Minibinder variants against FAD:protein FMN transferase

The target was FAD:protein FMN transferase from Acidimicrobiales.

Target sequence: MASAVVVQTHDAPPDAGRVAQHRLVELEALWSRFAEGSDLDRLNRAGGEPVTVSRATITLLRTMAEGAEVSEHRYDPTILPALLDAGYRASVDDPERVTELPPGHHRSGVGLADMEVDNEHRTATLPAGVAIDPGGIGKGLAADLVAELLVSKGAAGALVSIGGDVAMAGEAPRPAGWVIEVEDPHEPSRAVARMAVRAGGVATSSTLSRRWQGRSGSTHHVIDPTTGAPSTTDLATVTVVASRAWLAEVHATGALLGGSGDVSAYADRHRLNLLAIDHAGRRVVTDGLMPTLLREELVQR

Starting binder sequence: LIPVDVNKFDIDVVFQLEDQIFELRQRNPDLIDYEKYAKVFRAAAVIHAKPDFPDDDEDEEESQKELLELFREFVELIEELLS

The predicted pose of the binder on its target:
Amino acid sequence: MASAVVVQTHDAPPDAGRVAQHRLVELEALWSRFAEGSDLDRLNRAGGEPVTVSRATITLLRTMAEGAEVSEHRYDPTILPALLDAGYRASVDDPERVTELPPGHHRSGVGLADMEVDNEHRTATLPAGVAIDPGGIGKGLAADLVAELLVSKGAAGALVSIGGDVAMAGEAPRPAGWVIEVEDPHEPSRAVARMAVRAGGVATSSTLSRRWQGRSGSTHHVIDPTTGAPSTTDLATVTVVASRAWLAEVHATGALLGGSGDVSAYADRHRLNLLAIDHAGRRVVTDGLMPTLLREELVQR
Amino acid sequence: LIPVDVNKFDIDVVFQLEDQIFELRQRNPDLIDYEKYAKVFRAAAVIHAKPDFPDDDEDEEESQKELLELFREFVELIEELLS
């Protein structure tokens, strides 16, 4: 994962930071499509054959399938060929690390209905021609897993943020909760909102993400699975608060893809707690989010 | 809340209970005791940290027994929260 990581703990053993770092390195080695021999690299190269994978990768695959279902397939883990066709081949952290698929015909956007997972033998089978990418769920799930690991190892509570996707497990250090700032998409040095969240996850999906070749061009990472091309949404960002970070992440994408005309209906169907901001700076805030919002004494509206 | 059979561990029930308790707190912040709420999610975190299936050197039946005990503790904490 090519993202900034923040780990905060409440009443934790002194080695909590080391435990978190070690686990994140393990997950990166397993899930990165840029790492030769990772579980995902091997799955994408297997041509429909079973692959022995880690238990963490089994969890990722099941979570991808669930994320696709709960988002009405707006989150789609099978869009890697479309990502590559849109020019997202190289790692942001290391441009020399590129993703290449084996020769042959690949199918984008077909979903995971025909994927097989065998827990007993720790194998997974992707249908021939299907390739997957952890984007859109992997940061949130990694944050969830690390936060839960820290609590299981004796922390009273943990907050793990990966690229702005936040998991909060156990107890918050204050009765009001952890303070989470939502970045203003139009002025990134400033918060558009502040929230107090006691547990669960927070994720933001954005069309203002860095473009493939640095800051040039208009292409962004949010692929519309119905077209196979970058989304044309009029929303700049969607921030979701949910019971888990991966769930917040997939719904942030799902809500973003629907645009300003759909976001309220999507949130109602899924009972979401969200803040949406369009490119003009107009906001939609769901009722379920309102209790988490802190007073905006320093943020004028 | 969904009905719960405490004699059978099902991770999907744990997720569903977490979602319901999370949403209850979001909608009714004054009705939920924070300390009891935090204990529920701490117990859930412990359950989620357990692997879905045992490692090579673990007894599958003993692992399931441990998960069932953790699940019962989680449900008891929810009952305390809602009492």

All structures and binding effects here were computed rather than measured, so take them as predictions.

1. The first mutant combined p.Ala45Met, p.His48Tyr and p.Asp55Glu, and it ranked worse than the starting binder, our initial reference. In that reference, binder Ala45 lay against target Glu148 and Val151, binder His48 also met Glu148, and binder Asp55 formed a salt bridge with target Arg55. The mutant could not be placed reliably. Larger side chains may have crowded Glu148, but no single mutation could be blamed.

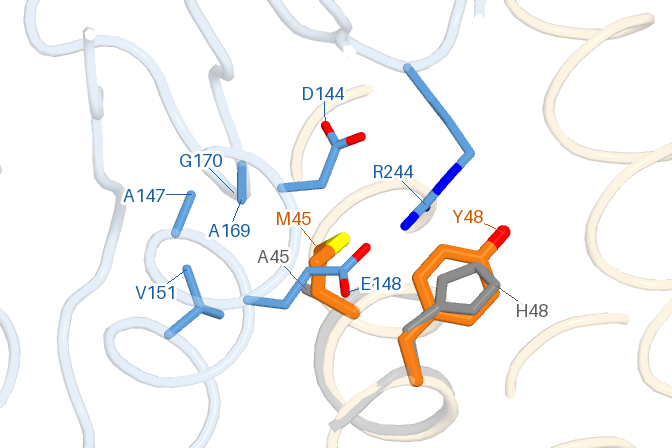
Mutations p.Ala45Met and p.His48Tyr are overlaid on the reference pose, with old side chains gray, new ones orange and target residues, including Glu148 and Val151, blue. Dashes in these pictures mark polar contacts in a single prediction; the description keeps to bonds found in a majority of the models.

2. With p.Ala38Tyr, p.His48Arg and p.Asp55Trp, predicted binding was reduced. Binder Ala38, on helix 2, had rested against target Glu171, while the other two positions had engaged target Glu148 and Arg55. All three side chains grew, possibly beyond the available room, although the mutant's position was too uncertain to tell.

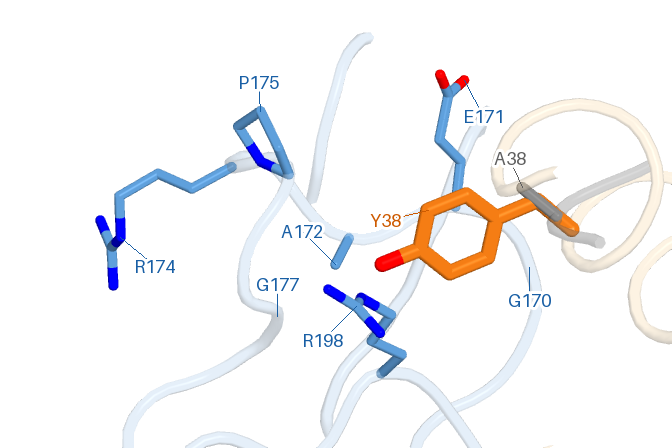
Mutation p.Ala38Tyr is shown near target Glu171, Ala172 and Pro175.

3. On its own, p.His48Arg was computed to be unfavorable. You might expect arginine to pair with target Glu148, which the histidine had touched, but no dependable binding arrangement emerged. Perhaps a compact ring suited this part of helix 2 better than a long, charged chain.

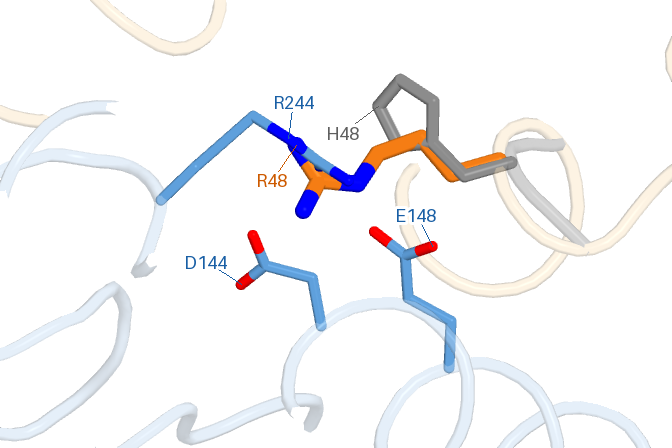
Mutation p.His48Arg is overlaid on the reference pose beside target Asp144, Glu148 and Arg244.

4. The p.Tyr37Arg mutant, also on helix 2, was predicted to bind worse. The tyrosine had only grazed target Arg198. An arginine there could have brought two positive charges together, but without a trustworthy model of the complex, repulsion remained an inference.

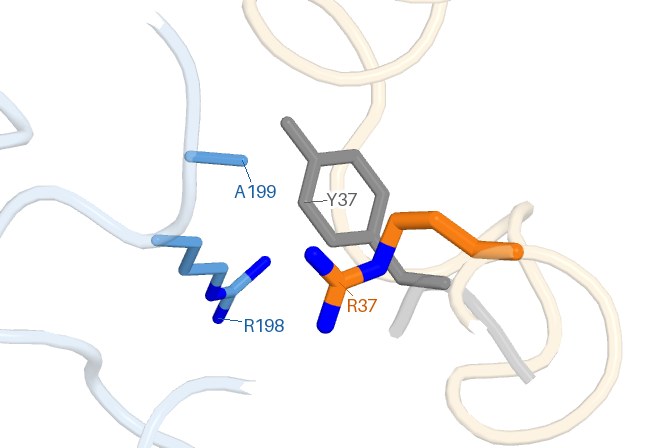
Mutation p.Tyr37Arg is shown with target Arg198 and Ala199.

5. Next came p.Asp55Glu alone, and predicted binding was essentially unchanged. In the loop after helix 2, the aspartate's salt bridge to target Arg55 gave way to a glancing contact from the longer glutamate. That bridge apparently contributed little, and the starting binder remained the reference.

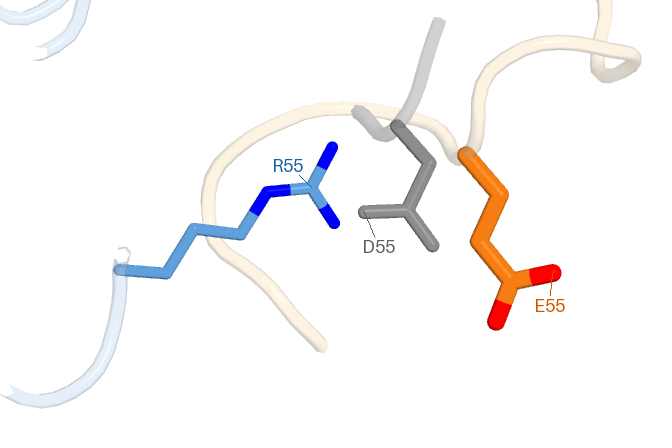
Mutation p.Asp55Glu is shown beside target Arg55.

6. A mutant carrying p.Arg27Lys and p.Asp52Val was expected to be a weaker binder. Binder Arg27, on helix 1, had sat near the like charge of target Arg271, and binder Asp52, ending helix 2, had formed a salt bridge with target Arg62. Lysine kept the positive charge, whereas valine removed all side-chain polarity. No clear binding geometry emerged, and the two effects could not be separated.

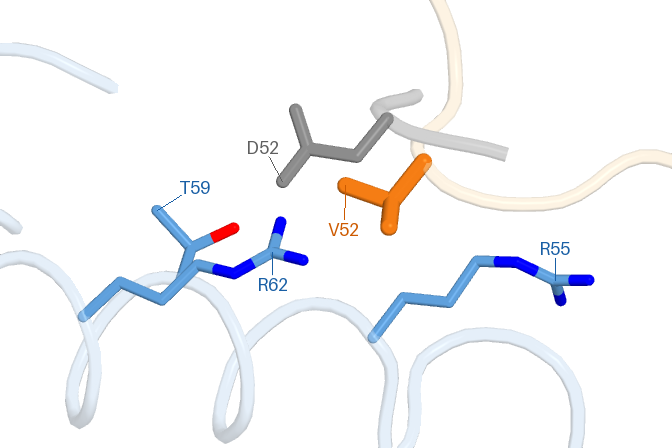
Mutation p.Asp52Val is overlaid on the reference pose near target Arg55, Thr59 and Arg62.

7. The loop mutation p.Phe53Asp ranked worse. The phenylalanine had leaned on target Asn119 while its backbone hydrogen-bonded to target Arg55. Trading a broad ring for a small acid probably sacrificed useful packing, though the mutant's own contacts could not be established.

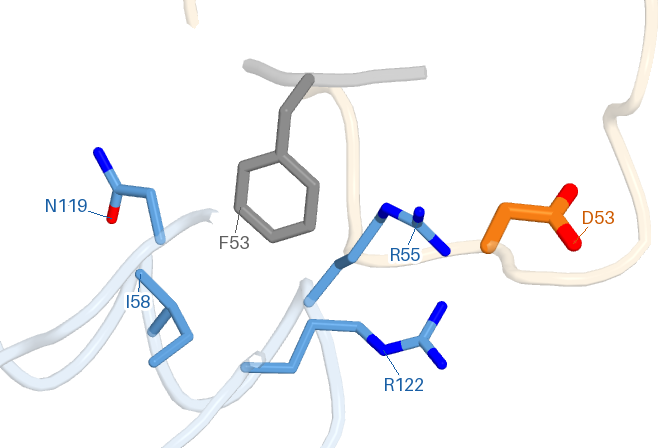
Mutation p.Phe53Asp is overlaid on the reference pose among target Arg55, Ile58, Asn119 and Arg122.

8. With p.Asp52Asn, predicted binding was greatly improved. The aspartate's salt bridge to target Arg62 disappeared; instead, asparagine hydrogen-bonded to target Thr59 and nestled against both Thr59 and Leu145. Elsewhere, binder Phe15, Arg42 and Phe53 gained contacts with target Trp246, Gly170 and Arg23, respectively. A neutral amide is easier to bury than a carboxylate and can donate hydrogen bonds, which may have let the binder settle more snugly. This mutant became the reference.

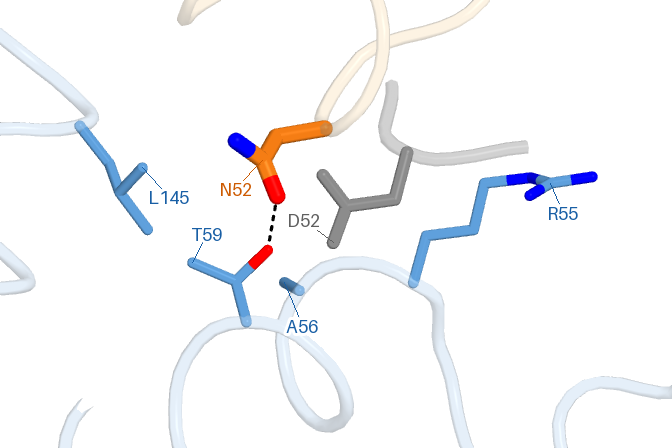
Mutation p.Asp52Asn is shown near target Thr59 and Leu145, with the previous binder overlaid on the new pose.

9. Against that reference, p.Phe41Met ranked about the same. On helix 2, the phenylalanine had only brushed target Gly170 and Ala199, whereas the flexible methionine made fuller contact with Ala199. Binder Gln26, however, lost a hydrogen bond to target Thr292. The changes may have canceled out, and the mutation was not kept.

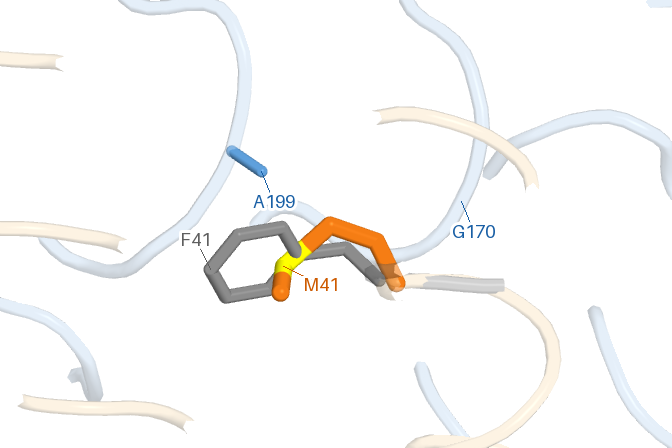
Mutation p.Phe41Met is shown with target Gly170 and Ala199.

10. The helix 1 pair p.Phe15Tyr and p.Phe22Trp was computed to be roughly neutral. Binder Tyr15 retained contact with target Arg244 but not Trp246. Binder Trp22 still covered target Val241, Ala242 and Ser243, adding a hydrogen bond to the backbone of target Ala199, and binder Ala49 reached target Leu149. Meanwhile, binder Gln26 lost its hydrogen bonds to target Gly288 and Thr292, and binder Tyr34 left target Pro175. Gains and losses seemed to balance, and the reference stood.

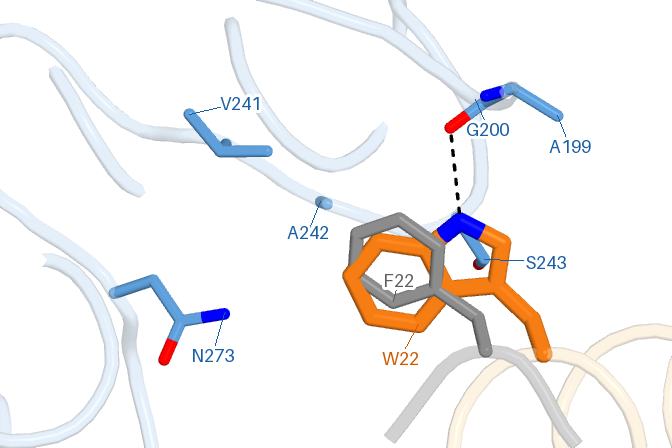
Mutation p.Phe22Trp is shown with target Ala199, Val241, Ala242 and Ser243.

11. Taken alone, p.Phe22Trp was predicted to bind far worse. Phenylalanine had lain across target Val241, Ala242 and Ser243, but this mutant had no convincing placement. The larger ring may have been tolerated only in certain contexts; the contacts did not explain why it fared better alongside binder Tyr15.

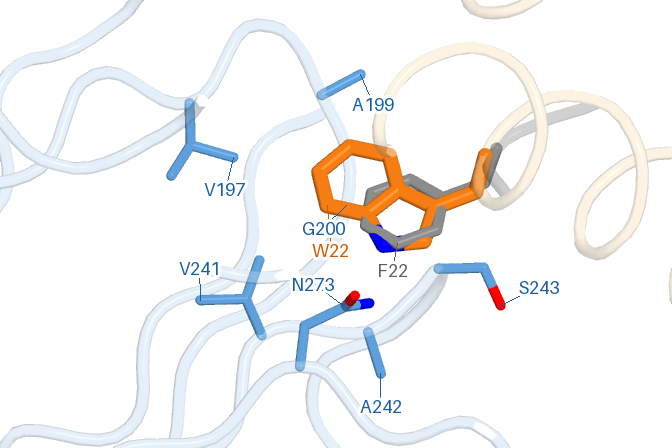
Mutation p.Phe22Trp is overlaid on the reference pose near target Val241, Ala242 and Ser243.

12. The mutation p.Pro51Tyr, near the end of helix 2, was computed to be favorable. Proline had scarcely reached target Arg55. Tyrosine lay against that arginine and hydrogen-bonded to both it and target Arg62. Its ring and hydroxyl apparently outweighed the packing that binder Tyr34, Ala38 and Arg42 lost with target Pro175, Glu171 and Gly170, respectively. It joined p.Asp52Asn in the reference.

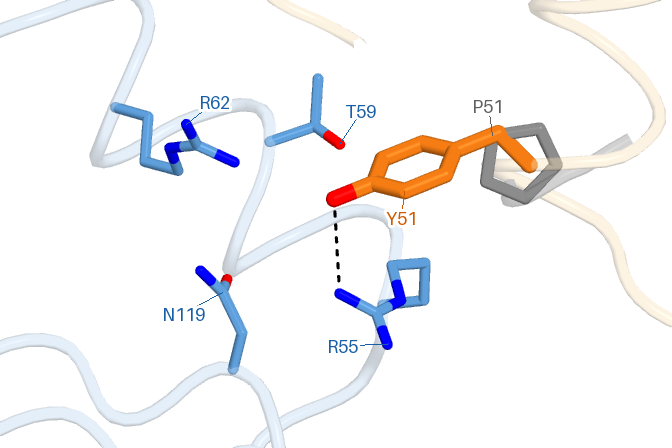
Mutation p.Pro51Tyr is shown among target Arg55, Thr59, Arg62 and Asn119.

13. Adding p.Val46Ile and p.Ser63Leu gave a mutant expected to be a stronger binder. On helix 2, isoleucine's extra carbon turned a marginal contact with target Ser152 into closer packing. On helix 3, leucine lightly touched target Arg55, where serine had made no consistent contact, and binder Glu60 gained a salt bridge to that arginine. Either mutation could have been responsible, and both were carried forward.

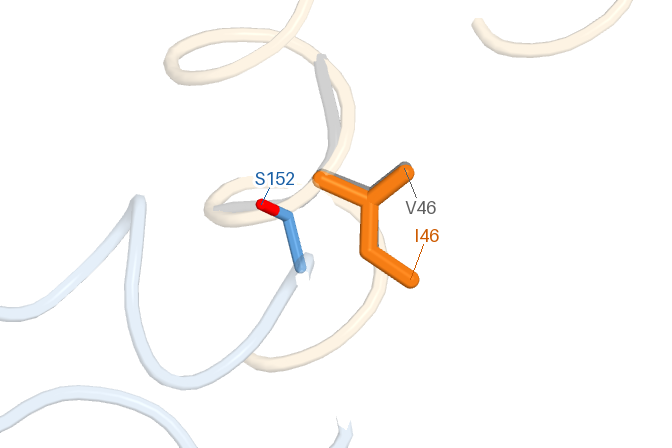
Mutation p.Val46Ile is shown beside target Ser152.

14. Together, p.Phe15Tyr, p.Arg25Ala and p.Phe41Met improved predicted binding. Binder Arg25, on helix 1, had pressed against the like-charged target Arg198; alanine removed that pairing and hydrogen-bonded to Arg198 through its backbone. Binder Met41 extended packing from target Ala199 to Gly170, while binder Tyr15 kept target Arg244 but lost Trp246 and Leu247. Binder Arg27 gained hydrogen bonds to target Asn273 and the Arg271 backbone, binder Tyr34 met target Glu171, and binder Gln26 lost its bond to target Thr292. Relief of repulsion was a plausible cause, but p.Arg25Ala was never tested alone. All three mutations were kept.

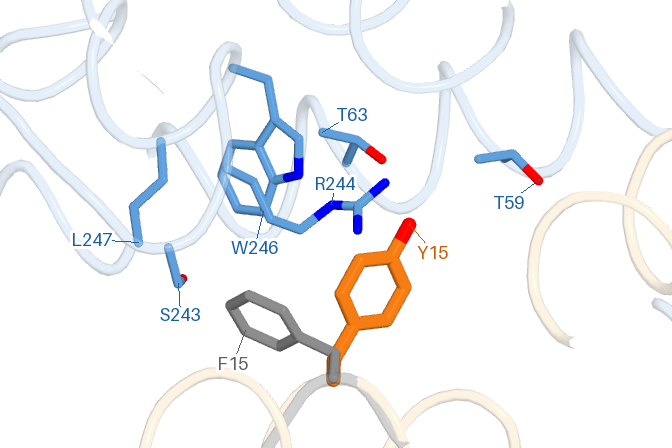
Mutation p.Phe15Tyr is shown near target Arg244, Trp246 and Leu247.

Mutant 14 was the best overall and ranked far better than the start. It carried p.Phe15Tyr, p.Arg25Ala, p.Phe41Met, p.Val46Ile, p.Pro51Tyr, p.Asp52Asn and p.Ser63Leu, and its interface was modeled with confidence.

Final binder sequence: LIPVDVNKFDIDVVYQLEDQIFELAQRNPDLIDYEKYAKVMRAAAIIHAKYNFPDDDEDEEELQKELLELFREFVELIEELLS

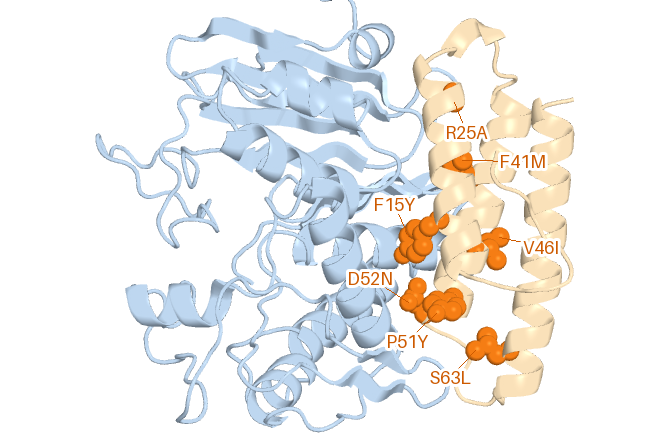
The whole final complex is shown with the target pale blue, the binder pale orange and side chains that differ from the start as orange spheres.

So what did this target want from a binder? Most clearly, the predictions favored a neutral amide at binder position 52, against target Thr59 and Leu145, and a hydrogen-bonding aromatic at 51, reaching target Arg55 and Arg62. They also favored keeping binder Phe22 over target Val241 to Ser243, binder His48 beside target Glu148, and the ring of binder Phe53. Binder Tyr34 and Arg42 hydrogen-bonded to the target backbone in both the starting and final models, but were never varied.

Support for a small, uncharged residue at binder position 25, isoleucine at 46 and leucine at 63 came only from combinations. Position 15 appeared to accept phenylalanine or tyrosine, and 41 phenylalanine or methionine. The predictions argued against arginine at 48, an acid at 52 or 53, tryptophan introduced alone at 22 and, more tentatively, positive charge facing target Arg198 from position 25 or 37.